The surface that the binder covers on this acylphosphatase from Lachnospiraceae spans a helix and the neighboring strands, where a hydrophobic patch of leucine, phenylalanine and methionine lies among charged and polar side chains. The binder is a 63-residue minibinder that rests its first two helices on this surface.

Target sequence: MNKKIRRRFCFKGHVQGVGFRYKTYYLAQKYNVTGWVQNEFDGSVTSEVQGDEVSVDLILQALFNDRYIRIDDMETKALPLEENERGFAMRN

Starting binder: DDEEREAAARLIRLLMTFVQRGGPRNIEQAIRLLRIIARRYGDVISPEELRRIGRMIERALRR

Folding the sequences together gives this model.
């Protein structure tokens, strides 16, 4: 049984205006993870994702390897689980 | 710091996936990830590990 985790990511680069939030939402549905993704005013994209560790890793792989998204820098941090979180939201 | 080491390990795992897949595009992503890892997590990764990763990327470039 895979470990359930929650992580926050901050992505910088050519990450806004390239379908990043839509791709993350799509991947969240595909891999059954919960959380959210949001554009920031400084041009970065922030996301929190919660699900089994393999699914979170697969989402990262897909985002990093996307043809239109270019991630030049990122930070990540473990967070406590949100017990009753349902769905994945595209915020701002 | 255990959190920073966990983050670095995750990014290294992602990097290794790209090296294993191979090809110009995947190796470009591995190089980009190595830069991120060195910039953000260089203080929590041994110089030996960084050299080892660099050598693996270099070998993959020659395939």
């Amino acid at each position: 049984m895979n470990k359930k985790i929650r992580r926050r990511f901050c992505f910088k680069g050519h990450v806004q205006g390239v379908g990043f939030r839509y791709k993350t939402y799509y991947l969240a549905q595909k891999y059954n993870v919960t959380g959210w993704v949001q554009n920031e005013f400084d041009g970065s994209v922030t996301s929190e994702v919660q699900g089994d560790e393999v699914s979170v890793d697969l989402i990262l792989q897909a985002l990093f390897n996307d043809r239109y998204i270019r991630i030049d820098d990122m930070e990540t941090k473990a967070l406590p689980l949100e017990e009753n979180e349902r769905g994945f939201a595209m915020r701002n | 710091d255990d959190e920073e080491r966990e983050a670095a390990a995750r990014l290294i795992r992602l990097l290794m996936t790209f090296v294993q897949r191979g090809g110009p595009r995947n190796i470009e992503q591995a190089i980009r990830l190595l830069r991120i890892i060195a910039r953000r997590y260089g203080d929590v990764i041994s110089p030996e590990e960084l050299r080892r990763i660099g050598r693996m990327i270099e070998r993959a470039l020659r395939r």

All structures and binding effects described here are computed, and none has been measured. Each mutant is built on and compared with the parent, meaning the best design so far. Swaps are always in the binder.

Swapping Ile36 to Val, in helix 2, gives a poorer predicted binder. Isoleucine lies against the target's Phe64, Asp72 and Asp73, whereas valine, one carbon smaller, keeps only Asp73. The extra reach probably helps fill this part of the interface.

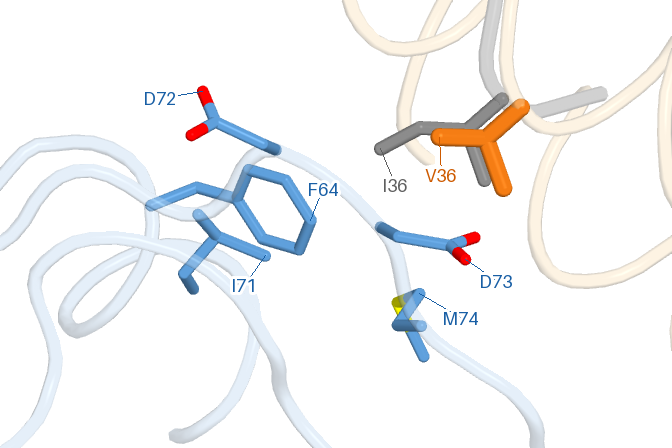
Ile36 to Val near target Phe64, Asp72 and Asp73, with the old side chain gray, the new one orange and target residues blue. Dashes in these pictures mark polar contacts in a single prediction; the discussion ignores those that don't recur across predictions.

Arg25 to Leu, also in helix 2, is computed to be unfavorable. Arginine hydrogen-bonds to the backbone of target Asn65 and Asp66, where the helix runs into a loop. Leucine's side chain cannot donate hydrogen bonds and finds no lasting contact.

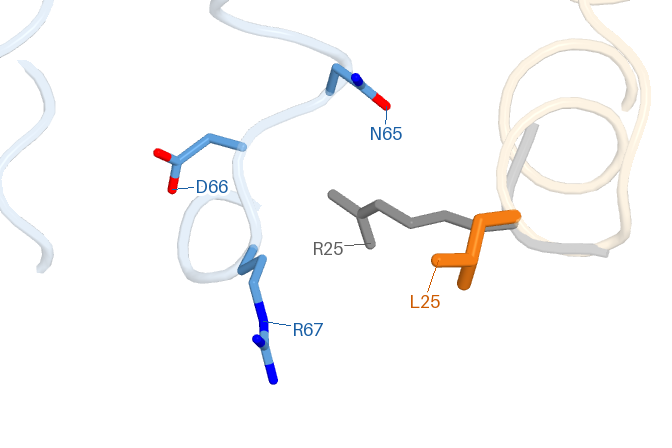
Arg25 to Leu beside target Asn65, Asp66 and Arg67.

In helix 1, Arg10 to Glu makes a poorer predicted binder. Arginine forms salt bridges with target Glu53 and Asp57 but sits against the target's positive Arg7. Glutamate pairs with Arg7, yet gives up both bridges and approaches Asp57, apparently trading one repulsion for another.

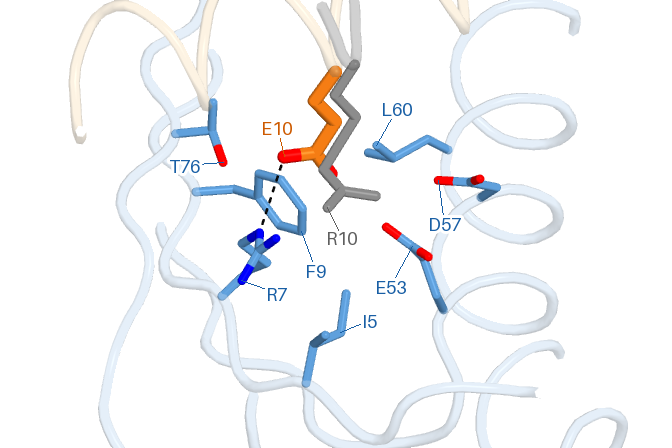
Arg10 to Glu among target Arg7, Glu53 and Asp57.

Leu14 to Gln in helix 1, together with Arg39 to Glu in helix 2, is computed to be strongly unfavorable. In the parent, Leu14 nestles against target Leu60, Gln61 and Phe64, and Arg39 pairs with target Asp73. The mutant cannot be placed reliably on the target. Lost hydrophobic packing, charge repulsion or both could be responsible.

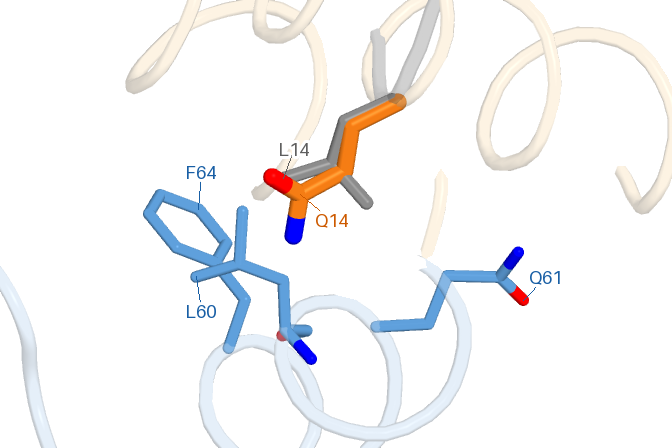
Leu14 to Gln, overlaid on the parent's pose, with target Leu60, Gln61 and Phe64.

Changing Ala7 to Tyr in helix 1 leaves predicted binding about the same. Alanine only grazes the target's Arg7 and Thr76, and the ring leans on both. However, binder Glu3 loses several contacts, which may cancel the gain. The swap is not kept.

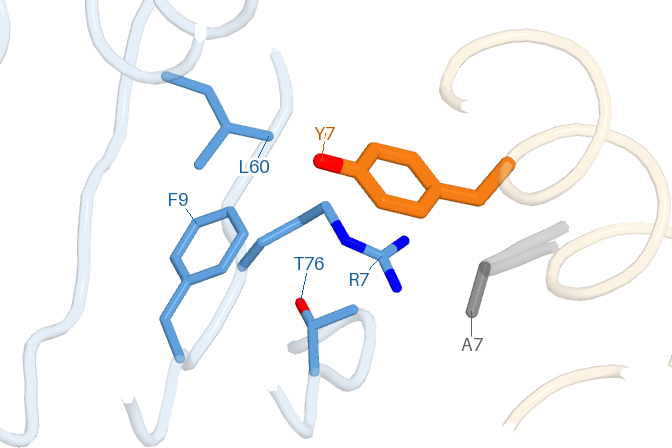
Ala7 to Tyr beside target Arg7 and Thr76.

The mutant with Arg13 to Ile, in helix 1, is a poorer predicted binder. Salt bridges to target Glu53 and Asp57 disappear, and isoleucine makes no stable contact in their place. These acids sit one helical turn apart, an arrangement that suits a long, positive side chain.

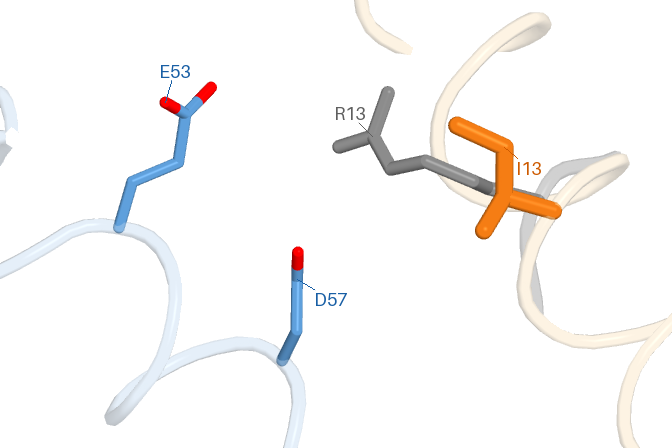
Arg13 to Ile opposite target Glu53 and Asp57.

Arg21 to Lys, late in helix 1, is computed to be neutral and is not carried forward. Both side chains hydrogen-bond to target Gln61, so either long donor seems adequate.

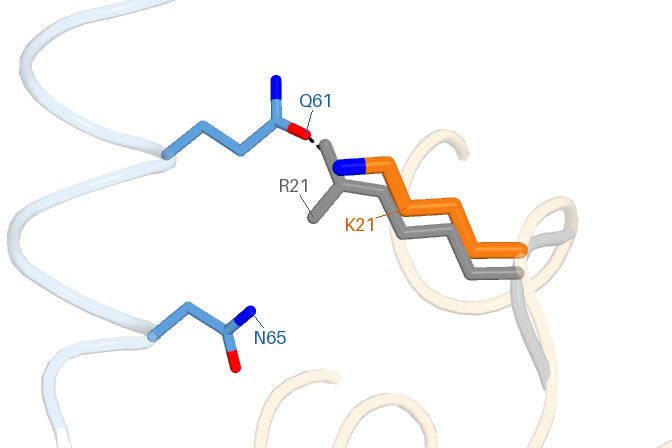
Arg21 to Lys near target Gln61 and Asn65.

Swapping Arg32 to Tyr in helix 2 yields a far poorer predicted binder. Arginine lies along target Arg70, despite their shared charge, and forms a salt bridge with target Asp72. With tyrosine, no dependable binding arrangement emerges, perhaps because a neutral ring cannot replace that bridge.

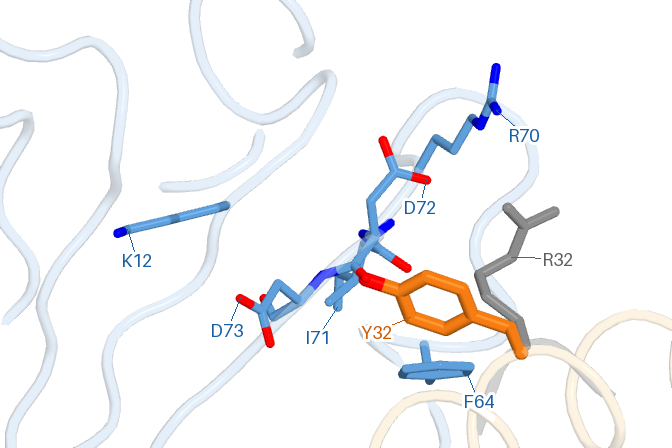
Arg32 to Tyr, overlaid on the parent's pose, with target Arg70 and Asp72.

Leu14 to Glu is computed to be highly unfavorable. The binder's position becomes uncertain, plausibly because a charged group is costly to bury where leucine met target Leu60 and Phe64. Here a change at position 14 is enough to do the damage alone, though that does not settle what glutamine did in the earlier double mutant.

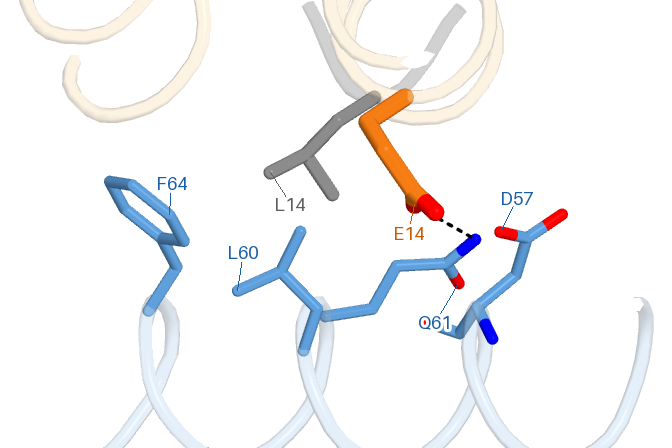
Leu14 to Glu with target Asp57, Leu60, Gln61 and Phe64.

With Arg32 to Asp, the design is a much poorer predicted binder. No trustworthy complex is modelled, and an acid facing target Asp72 would be expected to repel it. Tyrosine and aspartate both remove a long, positive side chain, which is the likeliest common cause.

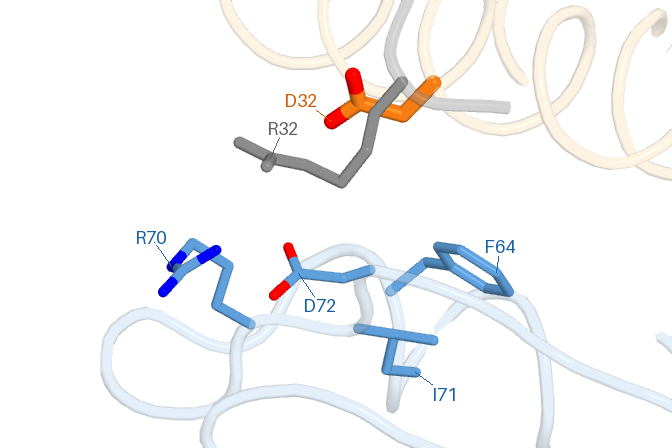
Arg32 to Asp near target Arg70, Ile71 and Asp72.

Arg25 to Gly comes out as unfavorable in the computation. As with leucine, the hydrogen bonds to the backbone of target Asn65 and Asp66 vanish. Glycine may also loosen the helix, but the lost bonds would explain both mutants.

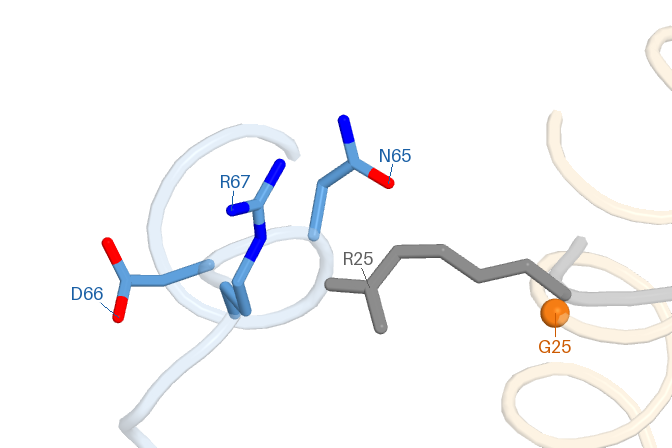
Arg25 to Gly beside target Asn65, Asp66 and Arg67.

Leu33 to Trp, in helix 2, produces a poorer predicted binder. Tryptophan retains leucine's contact with target Phe64 and adds target Met74, while binder Arg32 gains a hydrogen bond to the backbone of target Ile71. These contacts do not explain the decline; the large ring may simply fit awkwardly.

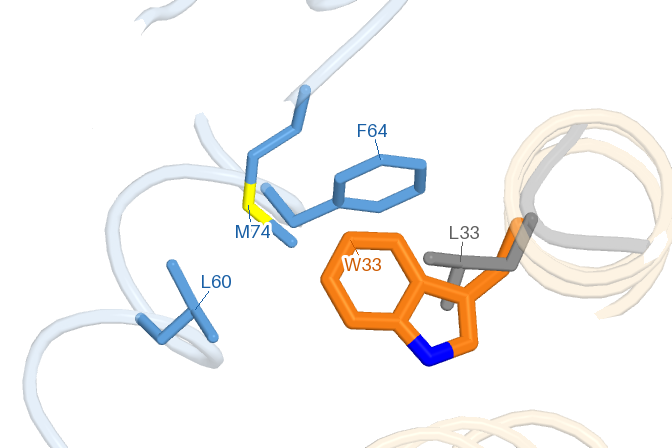
Leu33 to Trp with target Leu60, Phe64 and Met74.

The swap of Arg13 to Leu is computed to be unfavorable. Like isoleucine, leucine forfeits the bridges to target Glu53 and Asp57. Since leucine is well suited to helices, the missing charge is a likelier explanation than side-chain shape.

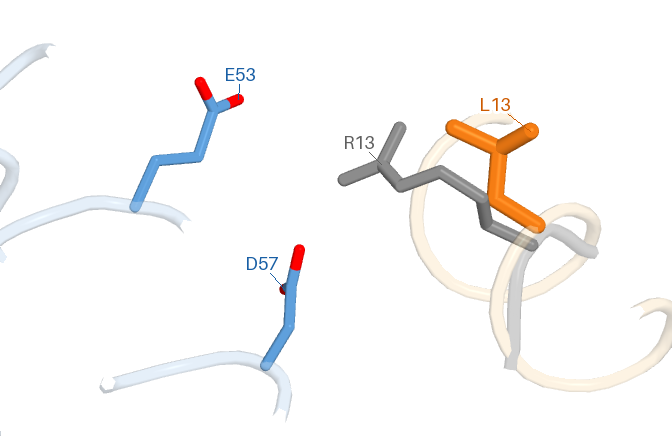
Arg13 to Leu opposite target Glu53 and Asp57.

Combining Ala7 to Glu with Arg10 to Gln gives a better predicted binder, which becomes the parent. Glu7 reaches along target Thr76, Lys77 and Ala78 and takes over the hydrogen bond to the Ala78 backbone from binder Glu3. Gln10 gives up arginine's salt bridges but hydrogen-bonds to both Arg7 and Asp57 of the target and touches its Leu60. A neutral amide can donate and accept hydrogen bonds, which probably suits a spot between opposite charges. Neither swap is tested alone, so the credit cannot be divided.

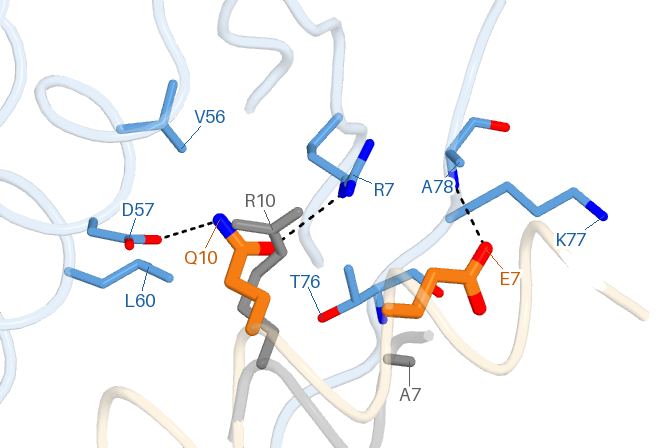
Ala7 to Glu and Arg10 to Gln with target Arg7, Asp57, Leu60, Thr76, Lys77 and Ala78.

Pairing Leu11 to Lys in helix 1 with Arg39 to Leu is computed to be very unfavorable. The parent's Leu11 covers target Met74 and its Arg39 bridges to target Asp73, while the mutant has no convincing placement. Putting charge on a hydrophobic spot and removing it opposite an acid could each contribute.

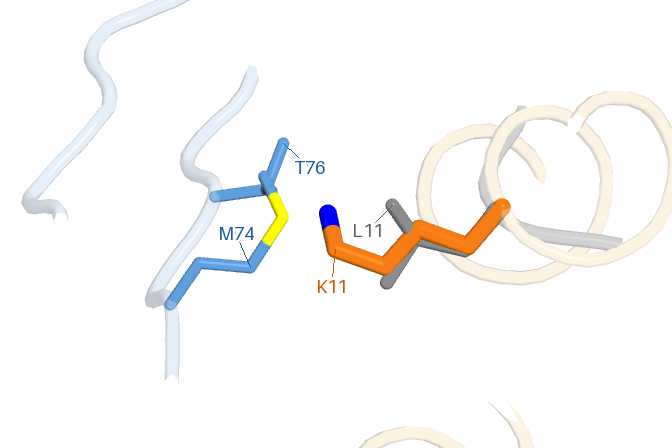
Leu11 to Lys, overlaid on the parent's pose, with target Met74 and Thr76.

At the end of helix 2, Arg40 to His is computed to be favorable and is carried forward. Histidine replaces salt bridges to target Asp73 and Glu75 with a hydrogen bond to Asp73, while keeping the bond to the target's Met74 backbone and the packing against Glu75. The contacts leave the gain unexplained, although a shorter side chain may lose less freedom on binding.

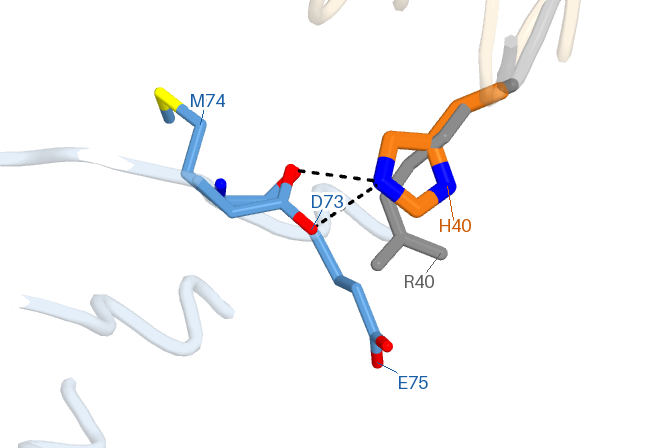
Arg40 to His beside target Asp73, Met74 and Glu75.

Glu7 to Asp makes a poorer predicted binder, so glutamate stays. Aspartate keeps the backbone bond to target Ala78 and gains a salt bridge to target Arg7, but no longer rests against Ala78. Binder Gln10 finds new contacts while losing its bond to target Asp57. The shorter acid may disturb the fit of this end of the helix.

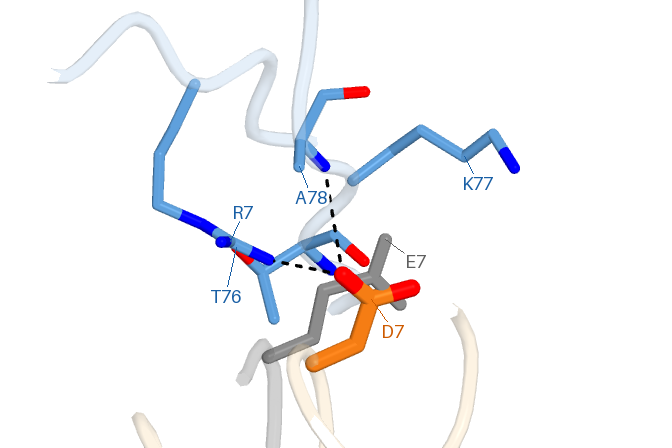
Glu7 to Asp with target Arg7, Thr76, Lys77 and Ala78.

Gln29 to Asn, in helix 2, is a better predicted binder and becomes the parent. Both amides touch target Phe64 and hydrogen-bond to its backbone. Asparagine also bonds to target Asn65, the probable source of the gain.

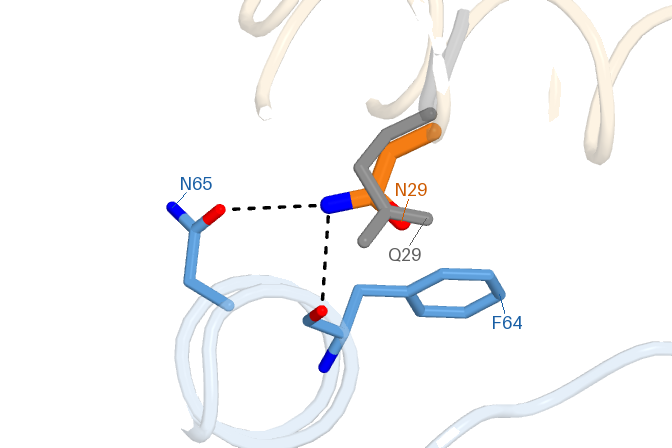
Gln29 to Asn beside target Phe64 and Asn65.

Arg52 to Glu with Gly54 to Ala, both in helix 3, leaves computed binding essentially unchanged, and the pair is not kept. Neither position holds a lasting contact with the target before or after, consistent with the lack of effect.

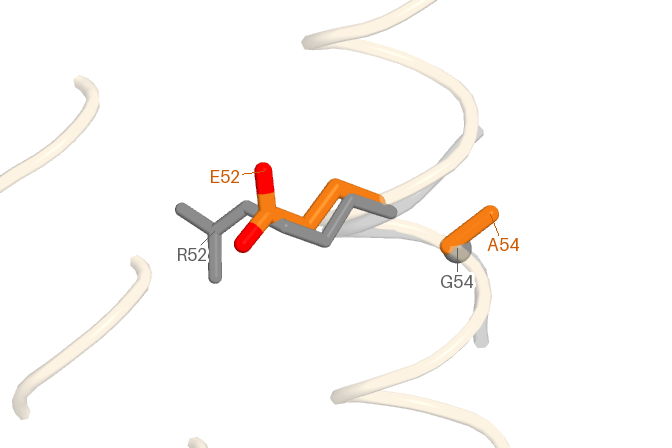
Arg52 to Glu and Gly54 to Ala, with no target residue near enough to draw.

The best design overall carries Ala7 to Glu, Arg10 to Gln, Gln29 to Asn and Arg40 to His, and is a far better predicted binder than the starting one.

Final binder: DDEEREEAAQLIRLLMTFVQRGGPRNIENAIRLLRIIARHYGDVISPEELRRIGRMIERALRR

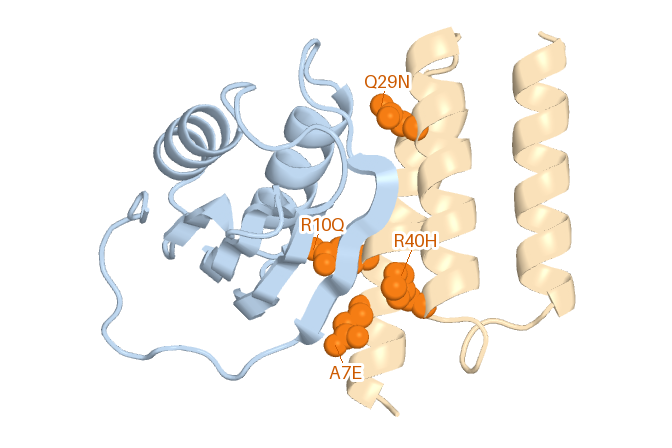
The final complex, with the target pale blue, the binder pale orange and side chains that differ from the start as orange spheres.

For this target, the predictions favor a hydrophobic center of medium-sized side chains: binder Leu11, Leu14, Leu33 and Ile36 over target Leu60, Phe64 and Met74. Around it they favor arginines at binder position 13 for target Glu53 and Asp57, at 25 for the backbone of target Asn65 and Asp66, and at 32 for target Asp72. Binder Arg39 complements target Asp73, though the evidence for it, as for Leu11, comes only from double mutants.

Elsewhere they favor well-placed hydrogen bonds: binder Asn29 at the end of the target helix, His40 along the target strand, and, as a pair, Glu7 reaching target Ala78 with Gln10 between target Arg7 and Asp57. They argue against an acid at binder position 14 or 10, against removing the arginine at 13, 25 or 32, and against shortening Glu7 or Ile36 or enlarging Leu33 to tryptophan.